Researcher: The target is human StAR-related lipid transfer protein 4: MEGLSDVASFATKLKNTLIQYHSIEEDKWRVAKKTKDVTVWRKPSEEFNGYLYKAQGVIDDLVYSIIDHIRPGPCRLDWDSLMTSLDILENFEENCCVMRYTTAGQLWNIISPREFVDFSYTVGYKEGLLSCGISLDWDEKRPEFVRGYNHPCGWFCVPLKDNPNQSLLTGYIQTDLRGMIPQSAVDTAMASTLTNFYGDLRKAL

The starting design is an 82-residue minibinder: MSKKEAEKRNKELFEEIKKLFQEIASDVDKGAKKLDDKKMFKFGKAFKELMESGADDEESKEMREQAVKYLMELLEMQEKLQ

Predicted starting complex, target first:
């Protein structure tokens, strides 16, 4: 990234992409998993050969509290059982940063630990907040991890009109895990990751 | 590793995958409440090595397809046991 105006332009483009995903009509989505507390859908990604996942559920807390737990920060490691490390590599003004994080192995290590280097941006959205991200091309790689790539992704959180102590949390995730993983295993891992995310977050709040 | 060595290794990996699948399925038939983690990690290691191998022969491709079917059956068993 070159300068503050370049960061602001990049962040705005990322935000607009997430808003576009949030506007995708309901009939474009296929249900991948449904629990009492979370529904997960998917559709083919336009960014890579894979899927864009959507997750949605109600959380019994305020928008700011929820997004403060999700956005980059040390508290993320206290509750997110998938994330194994997180470093803030750069901070920018206007709630932008670059973070490097790692994830645990999944499916008995069929998906081995991954690392990501992501740009992150948190911004207002209607009566709530959007925390969004995208991976960057980053030269430094560590041999114990496979470098994954998050295409535009993020979490929308808005208060419920009738229940001001509850919020609707909607996520959009499209991760290229790299490597030779069959798509059916990716689908299982992503569905589990998203449902566990909500469970872990609820316990932390 | 030579082409023949890679193909031989793939056969060894597949036989281990098949053996582990049969053992885990038998455990479930006998009333196990979860898939055994030690066996599943061994399955996963062999599975990952087979999927990442460079051998392109038809037998290796068929073994990879069958290994994926074994994995999917194990994931279905896991889902039902939860």
């Amino acid at each position: 990234m070159e300068g503050l105006s370049d960061v602001a332009s990049f962040a705005t483009k990322l935000k607009n992409t997430l808003i576009q995903y949030h506007s995708i009509e309901e009939d474009k989505w296929r249900v991948a998993k449904k629990t009492k507390d979370v529904t997960v859908w998917r559709k083919p990604s336009e960014e890579f050969n894979g899927y864009l996942y959507k997750a949605q559920g109600v959380i019994d807390d305020l928008v700011y509290s929820i997004i403060d737990h999700i956005r980059p920060g040390p508290c993320r490691l206290d509750w997110d059982s998938l994330m194994t490390s997180l470093d803030i590599l750069e901070n920018f003004e206007e709630n932008c940063c670059v973070m490097r994080y790692t994830t645990a192995g999944q499916l008995w290590n069929i998906i081995s630990p991954r690392e990501f280097v992501d740009f992150s941006y948190t911004v207002g959205y209607k009566e709530g907040l959007l925390s969004c991200g995208i991976s960057l091309d980053w030269d430094e790689k560590r041999p114990e991890f496979v470098r994954g790539y998050n295409h535009p992704c993020g979490w929308f959180c808005v208060p419920l009109k009738d229940n001001p102590n509850q919020s609707l949390l909607t996520g959009y995730i499209q991760t290229d895990l790299r490597g030779m993983i069959p798509q059916s295993a990716v689908d299982t891992a992503m569905a589990s990751t998203l449902t566990n995310f909500y469970g872990d977050l609820r316990k932390a709040l | 590793m030579s082409k023949k060595e890679a193909e031989k290794r793939n056969k060894e990996l597949f036989e281990e995958i098949k053996k582990l699948f049969q053992e885990i399925a038998s455990d479930v038939d006998k009333g196990a409440k979860k898939l055994d983690d030690k066996k599943m990690f061994k399955f996963g290691k062999a599975f990952k090595e087979l999927m990442e191998s460079g051998a392109d022969d038809e037998e290796s491709k068929e073994m990879r397809e069958q290994a994926v079917k074994y994995l999917m059956e194990l994931l279905e068993m896991q889902e039902k046991l939860q």

How does it sit?

Modeller: Every structure and binding outcome here is computed, not measured. Residues numbered above 100 are the target's; the others are the binder's unless specified. The binder's Leu35, Met40, Phe41, Leu75 and Gln78 surround the target's loop residue Trp108, to which Asp37 hydrogen-bonds. Binder helices 2 and 3 also cover Ile110 and Pro182.

Researcher: How would glutamate in place of Lys48, tryptophan in place of Met51 and methionine in place of Val68 change the interaction? Lys48 grazes Asn109, Ile110 and Ser112, Met51 grazes Met180 and Pro182, and Val68 contacts Pro182.

Modeller: It would greatly weaken predicted binding. Trp51 covers Met180, Ile181 and Pro182, but Asp37 loses its hydrogen bond. The added bulk may shift the binder.

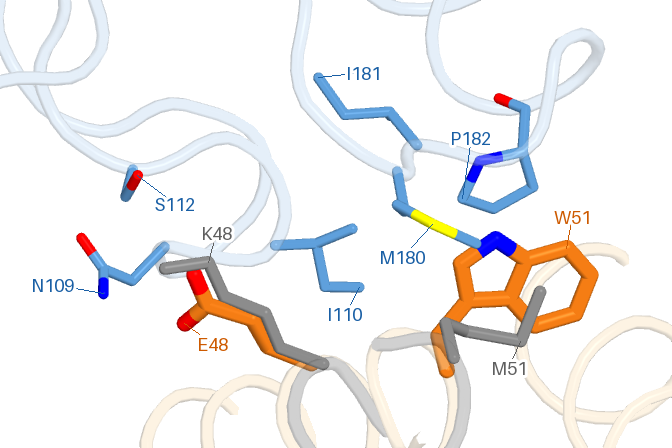
Tryptophan in place of Met51 and glutamate in place of Lys48 near Ile110 and Pro182, with old side chains gray, new ones orange and target residues blue. Each close-up shows one of several predicted models, with close polar atoms joined by dashes; the text goes by what most predictions agree on, which may be fewer bonds.

Researcher: Met40 and Leu75 contact Trp108, and Phe47 contacts Ile110 and Pro182. How does valine in place of Met40 look, with leucine for Phe47, glutamine for Lys48 and arginine for Leu75?

Modeller: Poor; predicted binding deteriorates sharply, with no reliable placement. Shrinking hydrophobic side chains and adding charge beside Trp108 could both hurt.

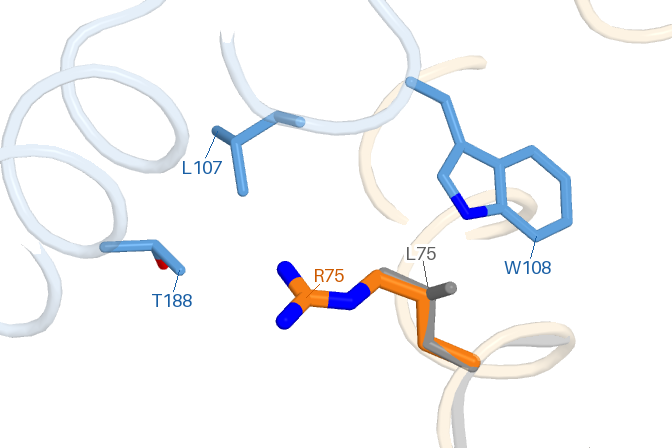
Arginine in place of Leu75 near Trp108 and Thr188, with the old binder overlaid on the new pose.

Researcher: Would glutamate in place of both Asp37 and Gln78, isoleucine for Met72 and phenylalanine for Glu73 raise or lower predicted binding? The first two touch Trp108, Met72 touches Ser184, and Glu73 lacks steady contact.

Modeller: Lower it greatly, the prediction says. Both glutamates keep their contacts and Ile72 adds Ala185, while Phe41 loses Asn109 and Phe47 loses Pro182. The contacts don't explain so large a drop.

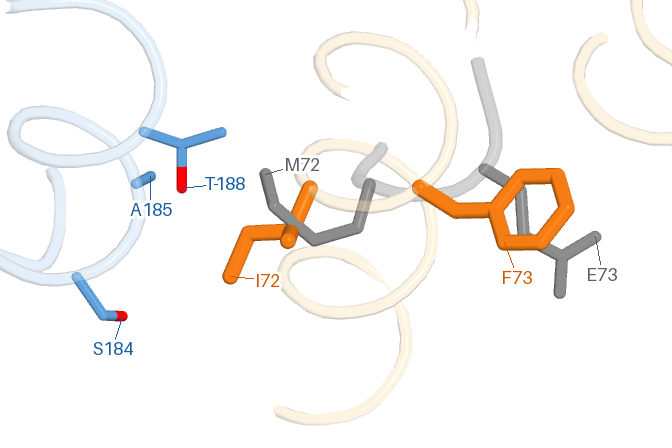
Isoleucine in place of Met72 and phenylalanine in place of Glu73, with Ser184 and Ala185.

Researcher: Phe41 contacts Trp108 and Asn109, Val68 meets Pro182, and Leu71 meets Ile110. What would glutamate in place of both Phe41 and Val68 do, with phenylalanine for Leu71 and lysine for the noncontacting Glu62?

Modeller: It would weaken modelled binding. Glu68 hydrogen-bonds to Ser184 and Phe71 adds Ala185, but positions 35, 37 and 41 all release Trp108. Uncovering that ring probably outweighs the gains.

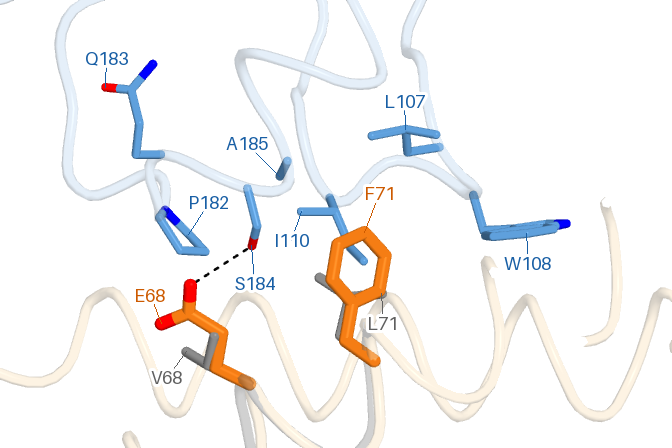
Phenylalanine in place of Leu71 and glutamate in place of Val68, near Ile110, Pro182 and Ser184.

Researcher: How does tryptophan in place of Leu35 look, with methionine for Glu52 and tyrosine for Leu75? Leu35, in a loop, touches Trp108; Glu52 touches Met180; Leu75 touches Trp108 and Thr188.

Modeller: Poor; predicted binding falls steeply. Trp35 keeps Trp108 and Met52 gains contacts, but Tyr75 leaves Trp108 and hydrogen-bonds to Ser192, while Asp37's bond disappears. The larger rings may crowd the site.

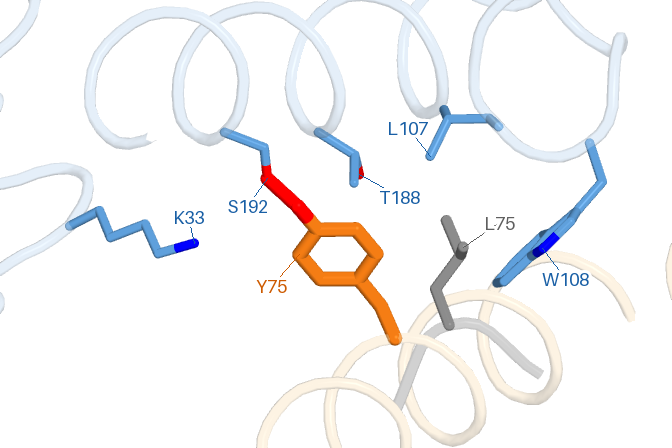
Tyrosine in place of Leu75 near Leu107, Trp108 and Ser192.

Researcher: Would arginine in place of Ala6, alanine for Leu13, glutamate for Asp27 and methionine for Arg64 raise or lower modelled binding? The first three sit in helix 1, the last in helix 3, all without steady target contact.

Modeller: Raise it, by prediction, so this becomes the parent, the design that subsequent mutations build on. The new residues make no steady contact either, but Lys48 now hydrogen-bonds to Asn109's backbone. The benefit is presumably indirect.

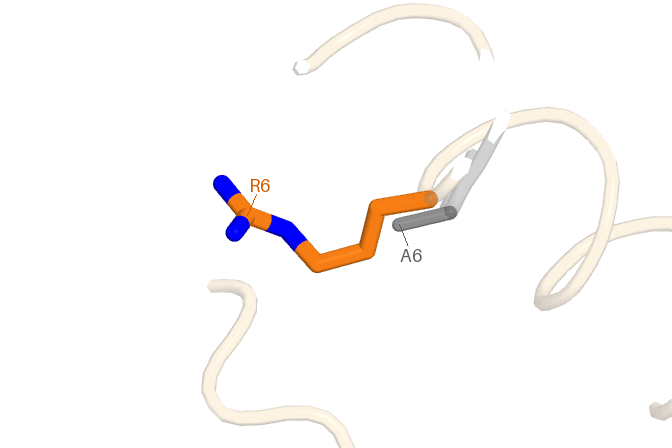
Arginine in place of Ala6, with no target residue close enough to draw.

Researcher: Asp37 bonds to Trp108 and Met72 touches Ser184, while Ile24 and Glu62 lie off the interface. How would threonine in place of Ile24, glutamate for Asp37 and glutamine for both Glu62 and Met72 change the interaction?

Modeller: It likely wouldn't change predicted binding, so the parent stays. The hydrogen bonds to Trp108 and Asn109 go and Gln72 only brushes the target, but Met51 and Met64 settle against Pro182, perhaps compensating.

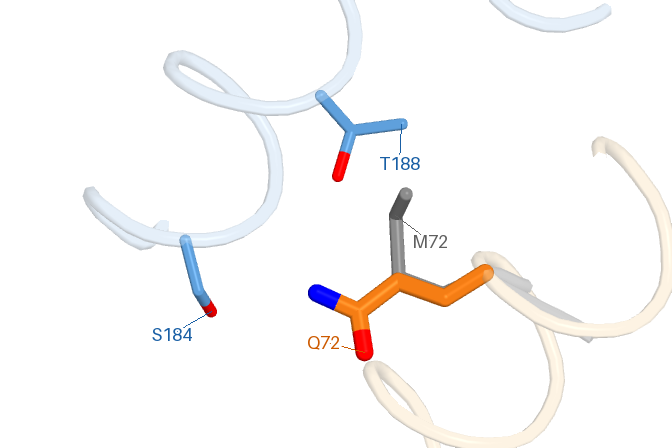
Glutamine in place of Met72 near Ser184 and Thr188, with the old binder overlaid on the new pose.

Researcher: How does valine in place of Leu35 look, with tyrosine for both Phe43 and Phe47? Leu35 contacts Trp108, Phe43 nothing steadily, and Phe47 both Ile110 and Pro182.

Modeller: Poor; computed binding deteriorates. Val35 keeps Trp108, both tyrosines touch Ile110, and Tyr47 hydrogen-bonds to Met180's backbone. However, Lys48, Glu52 and Met72 lose contacts, suggesting that accommodating the hydroxyls costs packing elsewhere.

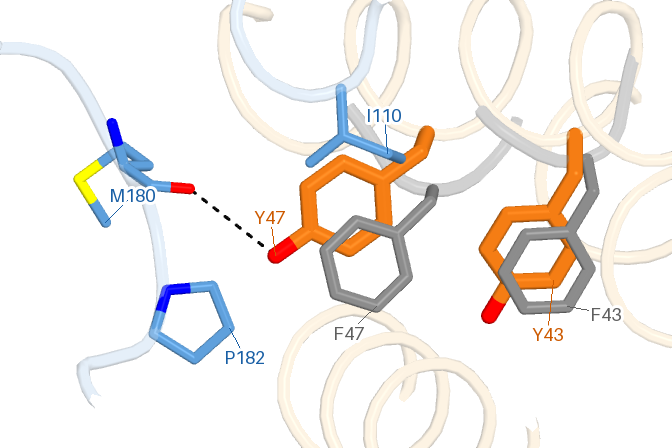
Tyrosine in place of Phe47 and Phe43, near Ile110, Met180 and Pro182.

Researcher: Would alanine in place of Asn10, glutamine in place of Asp37 and valine in place of Leu75 raise or lower computed binding? Asn10 is off the interface; the others touch Trp108.

Modeller: It is expected to rise, making this the parent. Gln37 keeps the hydrogen bond, Val75 keeps Trp108 and Thr188, and Met51 and Met64 gain Pro182, although Lys48's bond goes. A neutral partner and a smaller neighbour may seat Trp108 better, but neither is tested alone.

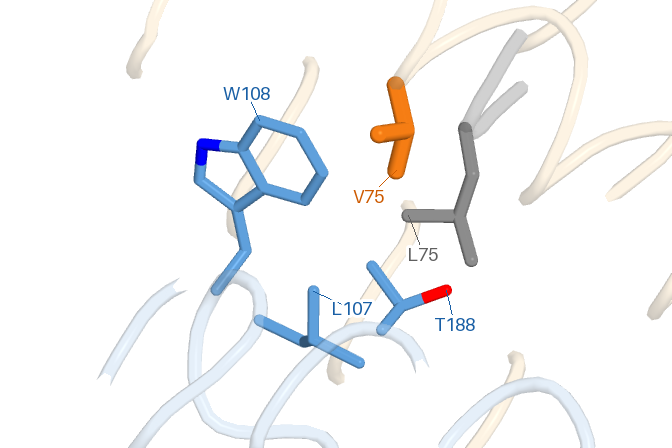
Valine in place of Leu75 near Leu107, Trp108 and Thr188.

Researcher: Phe41 contacts Trp108 and Asn109, Met51 contacts Ile181 and Pro182, and Met72 contacts Ser184 and Thr188. What would methionine in place of Phe41, isoleucine for Met51 and asparagine for Met72 do?

Modeller: Predicted binding would hardly change. Met41 keeps Trp108, Ile51 meets Met180 and Pro182, and Asn72 hydrogen-bonds to Thr188. That may offset Phe47 and Val68 losing Pro182.

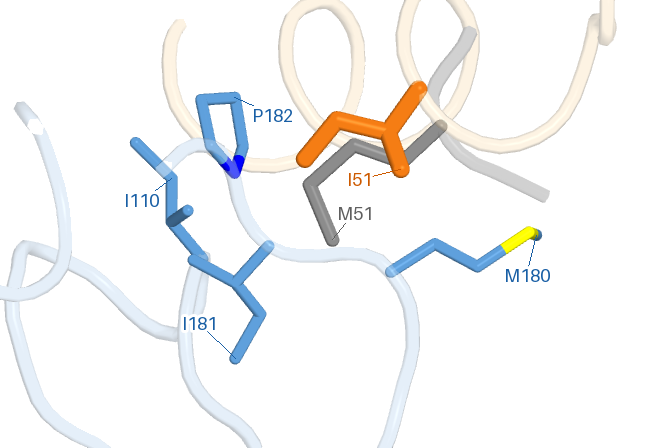
Isoleucine in place of Met51 near Met180, Ile181 and Pro182.

Researcher: How does arginine in place of Lys48 look, with glutamate for Lys4, aspartate for Met72 and phenylalanine for Leu74? Lys48 rests against Ile110 and Met72 against Ser184 and Thr188; the others lack steady contacts.

Modeller: Unremarkable, with modelled binding unchanged. Arg48 keeps Ile110, Asp72 hydrogen-bonds to Thr188 and Phe74 reaches Trp108. Why the extra contact brings no gain is unclear.

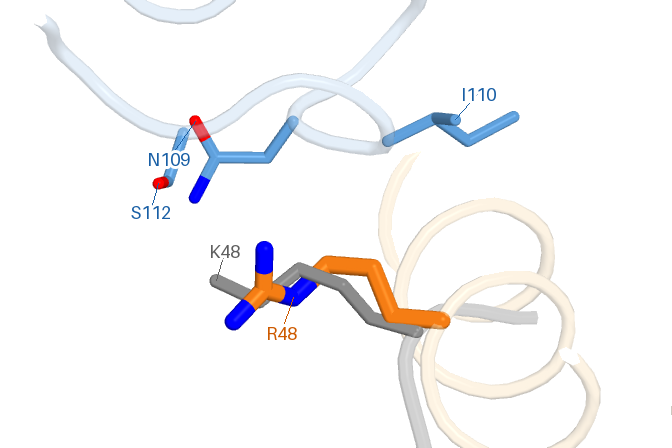
Arginine in place of Lys48 near Asn109, Ile110 and Ser112.

Researcher: Would arginine in place of Lys48 raise or lower predicted binding alongside glutamine for Met72, glutamate for Gln78 and aspartate for Glu79? In this same parent, Gln78 touches Trp108 and Glu79 forms a salt bridge with the target's Lys33.

Modeller: Neither, most likely. Both contacts survive and Arg48 adds Asn109, while Gln72 loosens and Phe47 and Val68 lose Pro182. Gains and losses plausibly cancel.

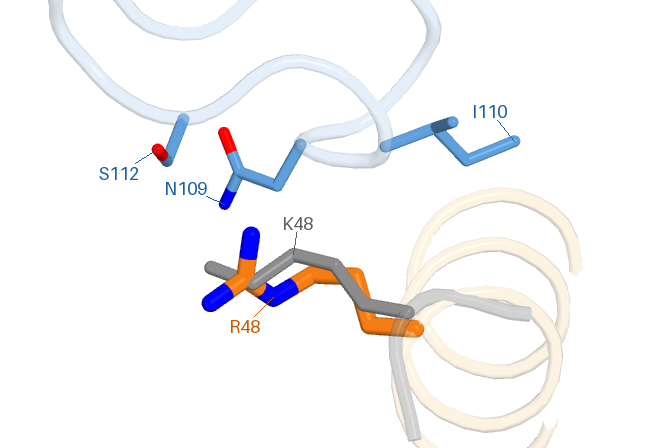
Arginine in place of Lys48 beside Asn109 and Ile110.

Researcher: In helix 3, Val68 contacts Pro182, Leu71 contacts Trp108 and Ile110, and Val75 contacts Trp108 and Thr188. How would isoleucine in place of Val68, tyrosine for Leu71 and leucine for Val75 change the interaction?

Modeller: It would severely weaken predicted binding, leaving the pose uncertain. All three side chains grow, which may overfill this face of the helix.

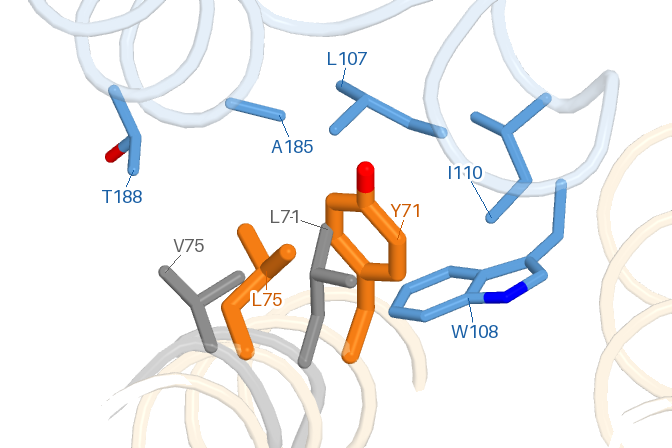
Tyrosine in place of Leu71 and leucine in place of Val75, near Trp108 and Ile110.

Researcher: How do isoleucine in place of Val68 and leucine in place of Val75 look with aspartate restored for both Glu27 and Gln37? Glu27 lacks target contact; Gln37 bonds to Trp108.

Modeller: Poor; computed binding declines. Ile68 keeps Pro182 and Leu75 adds Leu107, but Asp37 makes no steady contact, Leu71 loses Trp108, and Met51 and Met64 lose Pro182. The larger side chains may hold their neighbours away.

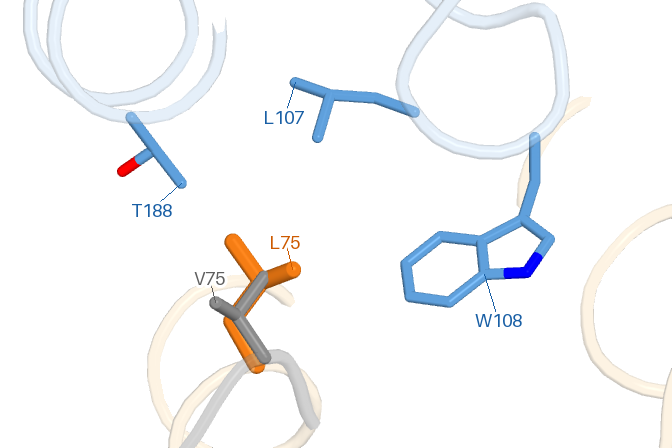
Leucine in place of Val75 near Leu107, Trp108 and Thr188.

Researcher: Met40 and Val75 touch Trp108, Lys48 touches Ile110, and Val68 touches Pro182. Would phenylalanine in place of Met40, histidine for Val68 and leucine for both Lys48 and Val75 raise or lower modelled binding?

Modeller: It is expected to fall sharply, and no dependable arrangement emerges. Crowding at Trp108 and Pro182 is possible, though this round cannot single out a mutation.

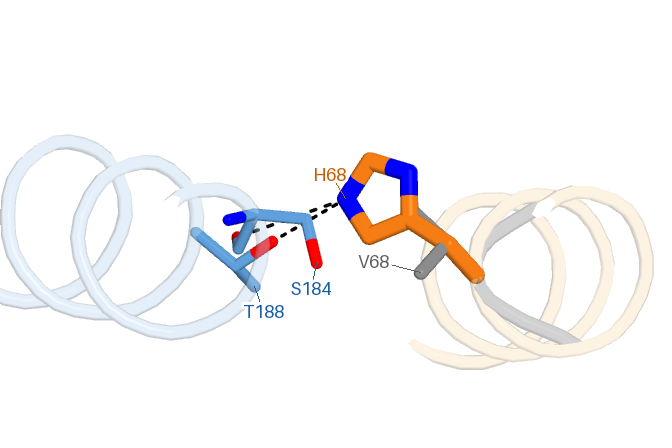
Histidine in place of Val68 near Ser184 and Thr188, with the old binder overlaid on the new pose.

Researcher: What would valine in place of Ile24, tyrosine for Phe41, arginine for Lys48 and glutamine for Met72 do? Ile24 is off the interface, Phe41 meets Trp108 and Asn109, Lys48 meets Ile110, and Met72 meets Ser184 and Thr188.

Modeller: They would slightly strengthen predicted binding, giving a new parent. Tyr41 keeps both contacts, Gln72 only skims the target, and Arg48 hydrogen-bonds to Asn109's backbone. That bond may help, but Arg48 and Gln72 appeared together earlier without a gain, so context seems to matter.

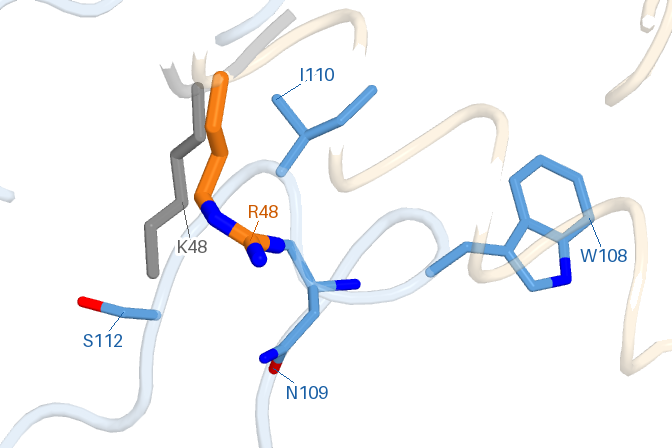
Arginine in place of Lys48 near Trp108, Asn109 and Ile110.

Researcher: How does tyrosine in place of Gly44 look, with lysine for Glu52 and asparagine for Leu71? Gly44, in helix 2, grazes Trp108 and Ile110; Leu71 contacts both, plus Leu107; Glu52 now lacks steady contact.

Modeller: Poor; modelled binding deteriorates greatly, with no trustworthy pose. Glycine probably leaves room for the target's loop, and polar asparagine is unlikely to replace leucine's hydrophobic packing.

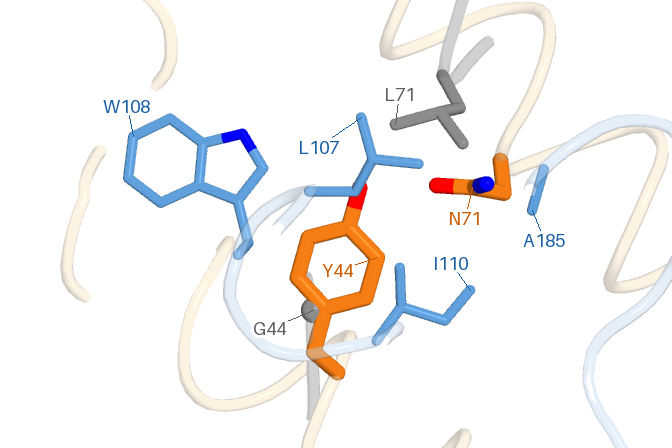
Asparagine in place of Leu71 and tyrosine in place of Gly44, near Trp108 and Ile110.

Researcher: Would phenylalanine in place of Leu35, tryptophan for Gly44, asparagine for Arg48 and aspartate for Val75 raise or lower computed binding? Arg48 bonds to Asn109, and the others border Trp108.

Modeller: Lower it greatly, by prediction, and the binder cannot be placed with confidence. Tryptophan may block the target's loop, while aspartate would put charge against a hydrophobic ring.

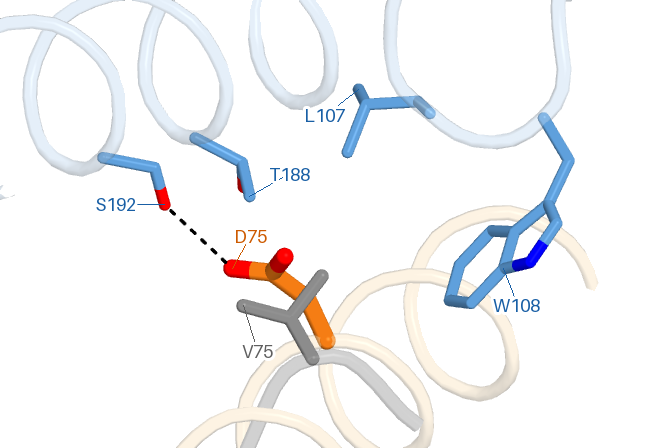
Aspartate in place of Val75 near Trp108 and Thr188.

Researcher: Which design comes out best?

Modeller: The parent from round sixteen, predicted to bind far better than the start: MSKKEREKRAKEAFEEIKKLFQEVASEVDKGAKKLDQKKMYKFGKAFRELMESGADDEESKEMMEQAVKYLQELVEMQEKLQ

It carries Arg6, Ala10, Ala13, Val24, Glu27, Gln37, Tyr41, Arg48, Met64, Gln72 and Val75, and its interface is confidently modelled.

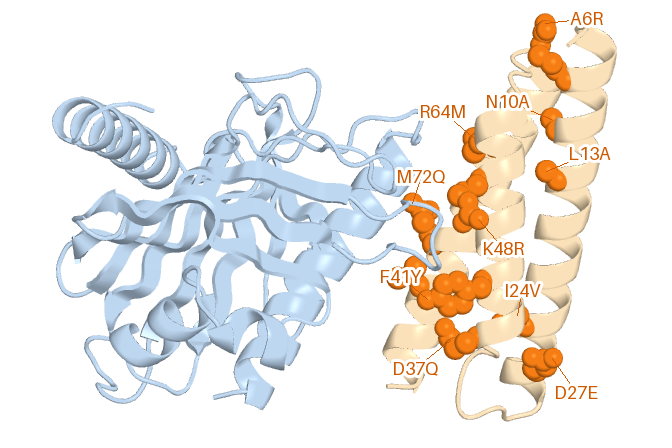
The final complex, with the target pale blue, the binder pale orange and side chains that differ from the start as orange spheres.

Researcher: What does this target want from a binder?

Modeller: The predictions favor a snug, mostly hydrophobic cradle for Trp108, built from Leu35, Met40, Tyr41, Leu71, Leu74 and a compact Val75, with Gln78 alongside and Gln37 supplying a hydrogen bond. They favor Phe47 against Ile110, a long basic side chain at 48 reaching Asn109's backbone, and Met51, Met64 and Val68 around Pro182. An acidic residue at 79 pairs with the target's Lys33, and position 72 tolerates polar side chains.

Because the mutations came in groups, individual preferences are inferred. The predictions argue against bulk at 44, 68 and 75, charge at 41 or 75, and aromatic or polar replacements for Leu71. They also disfavor gaining a hydrogen bond at the edge of the site at the cost of packing around Trp108.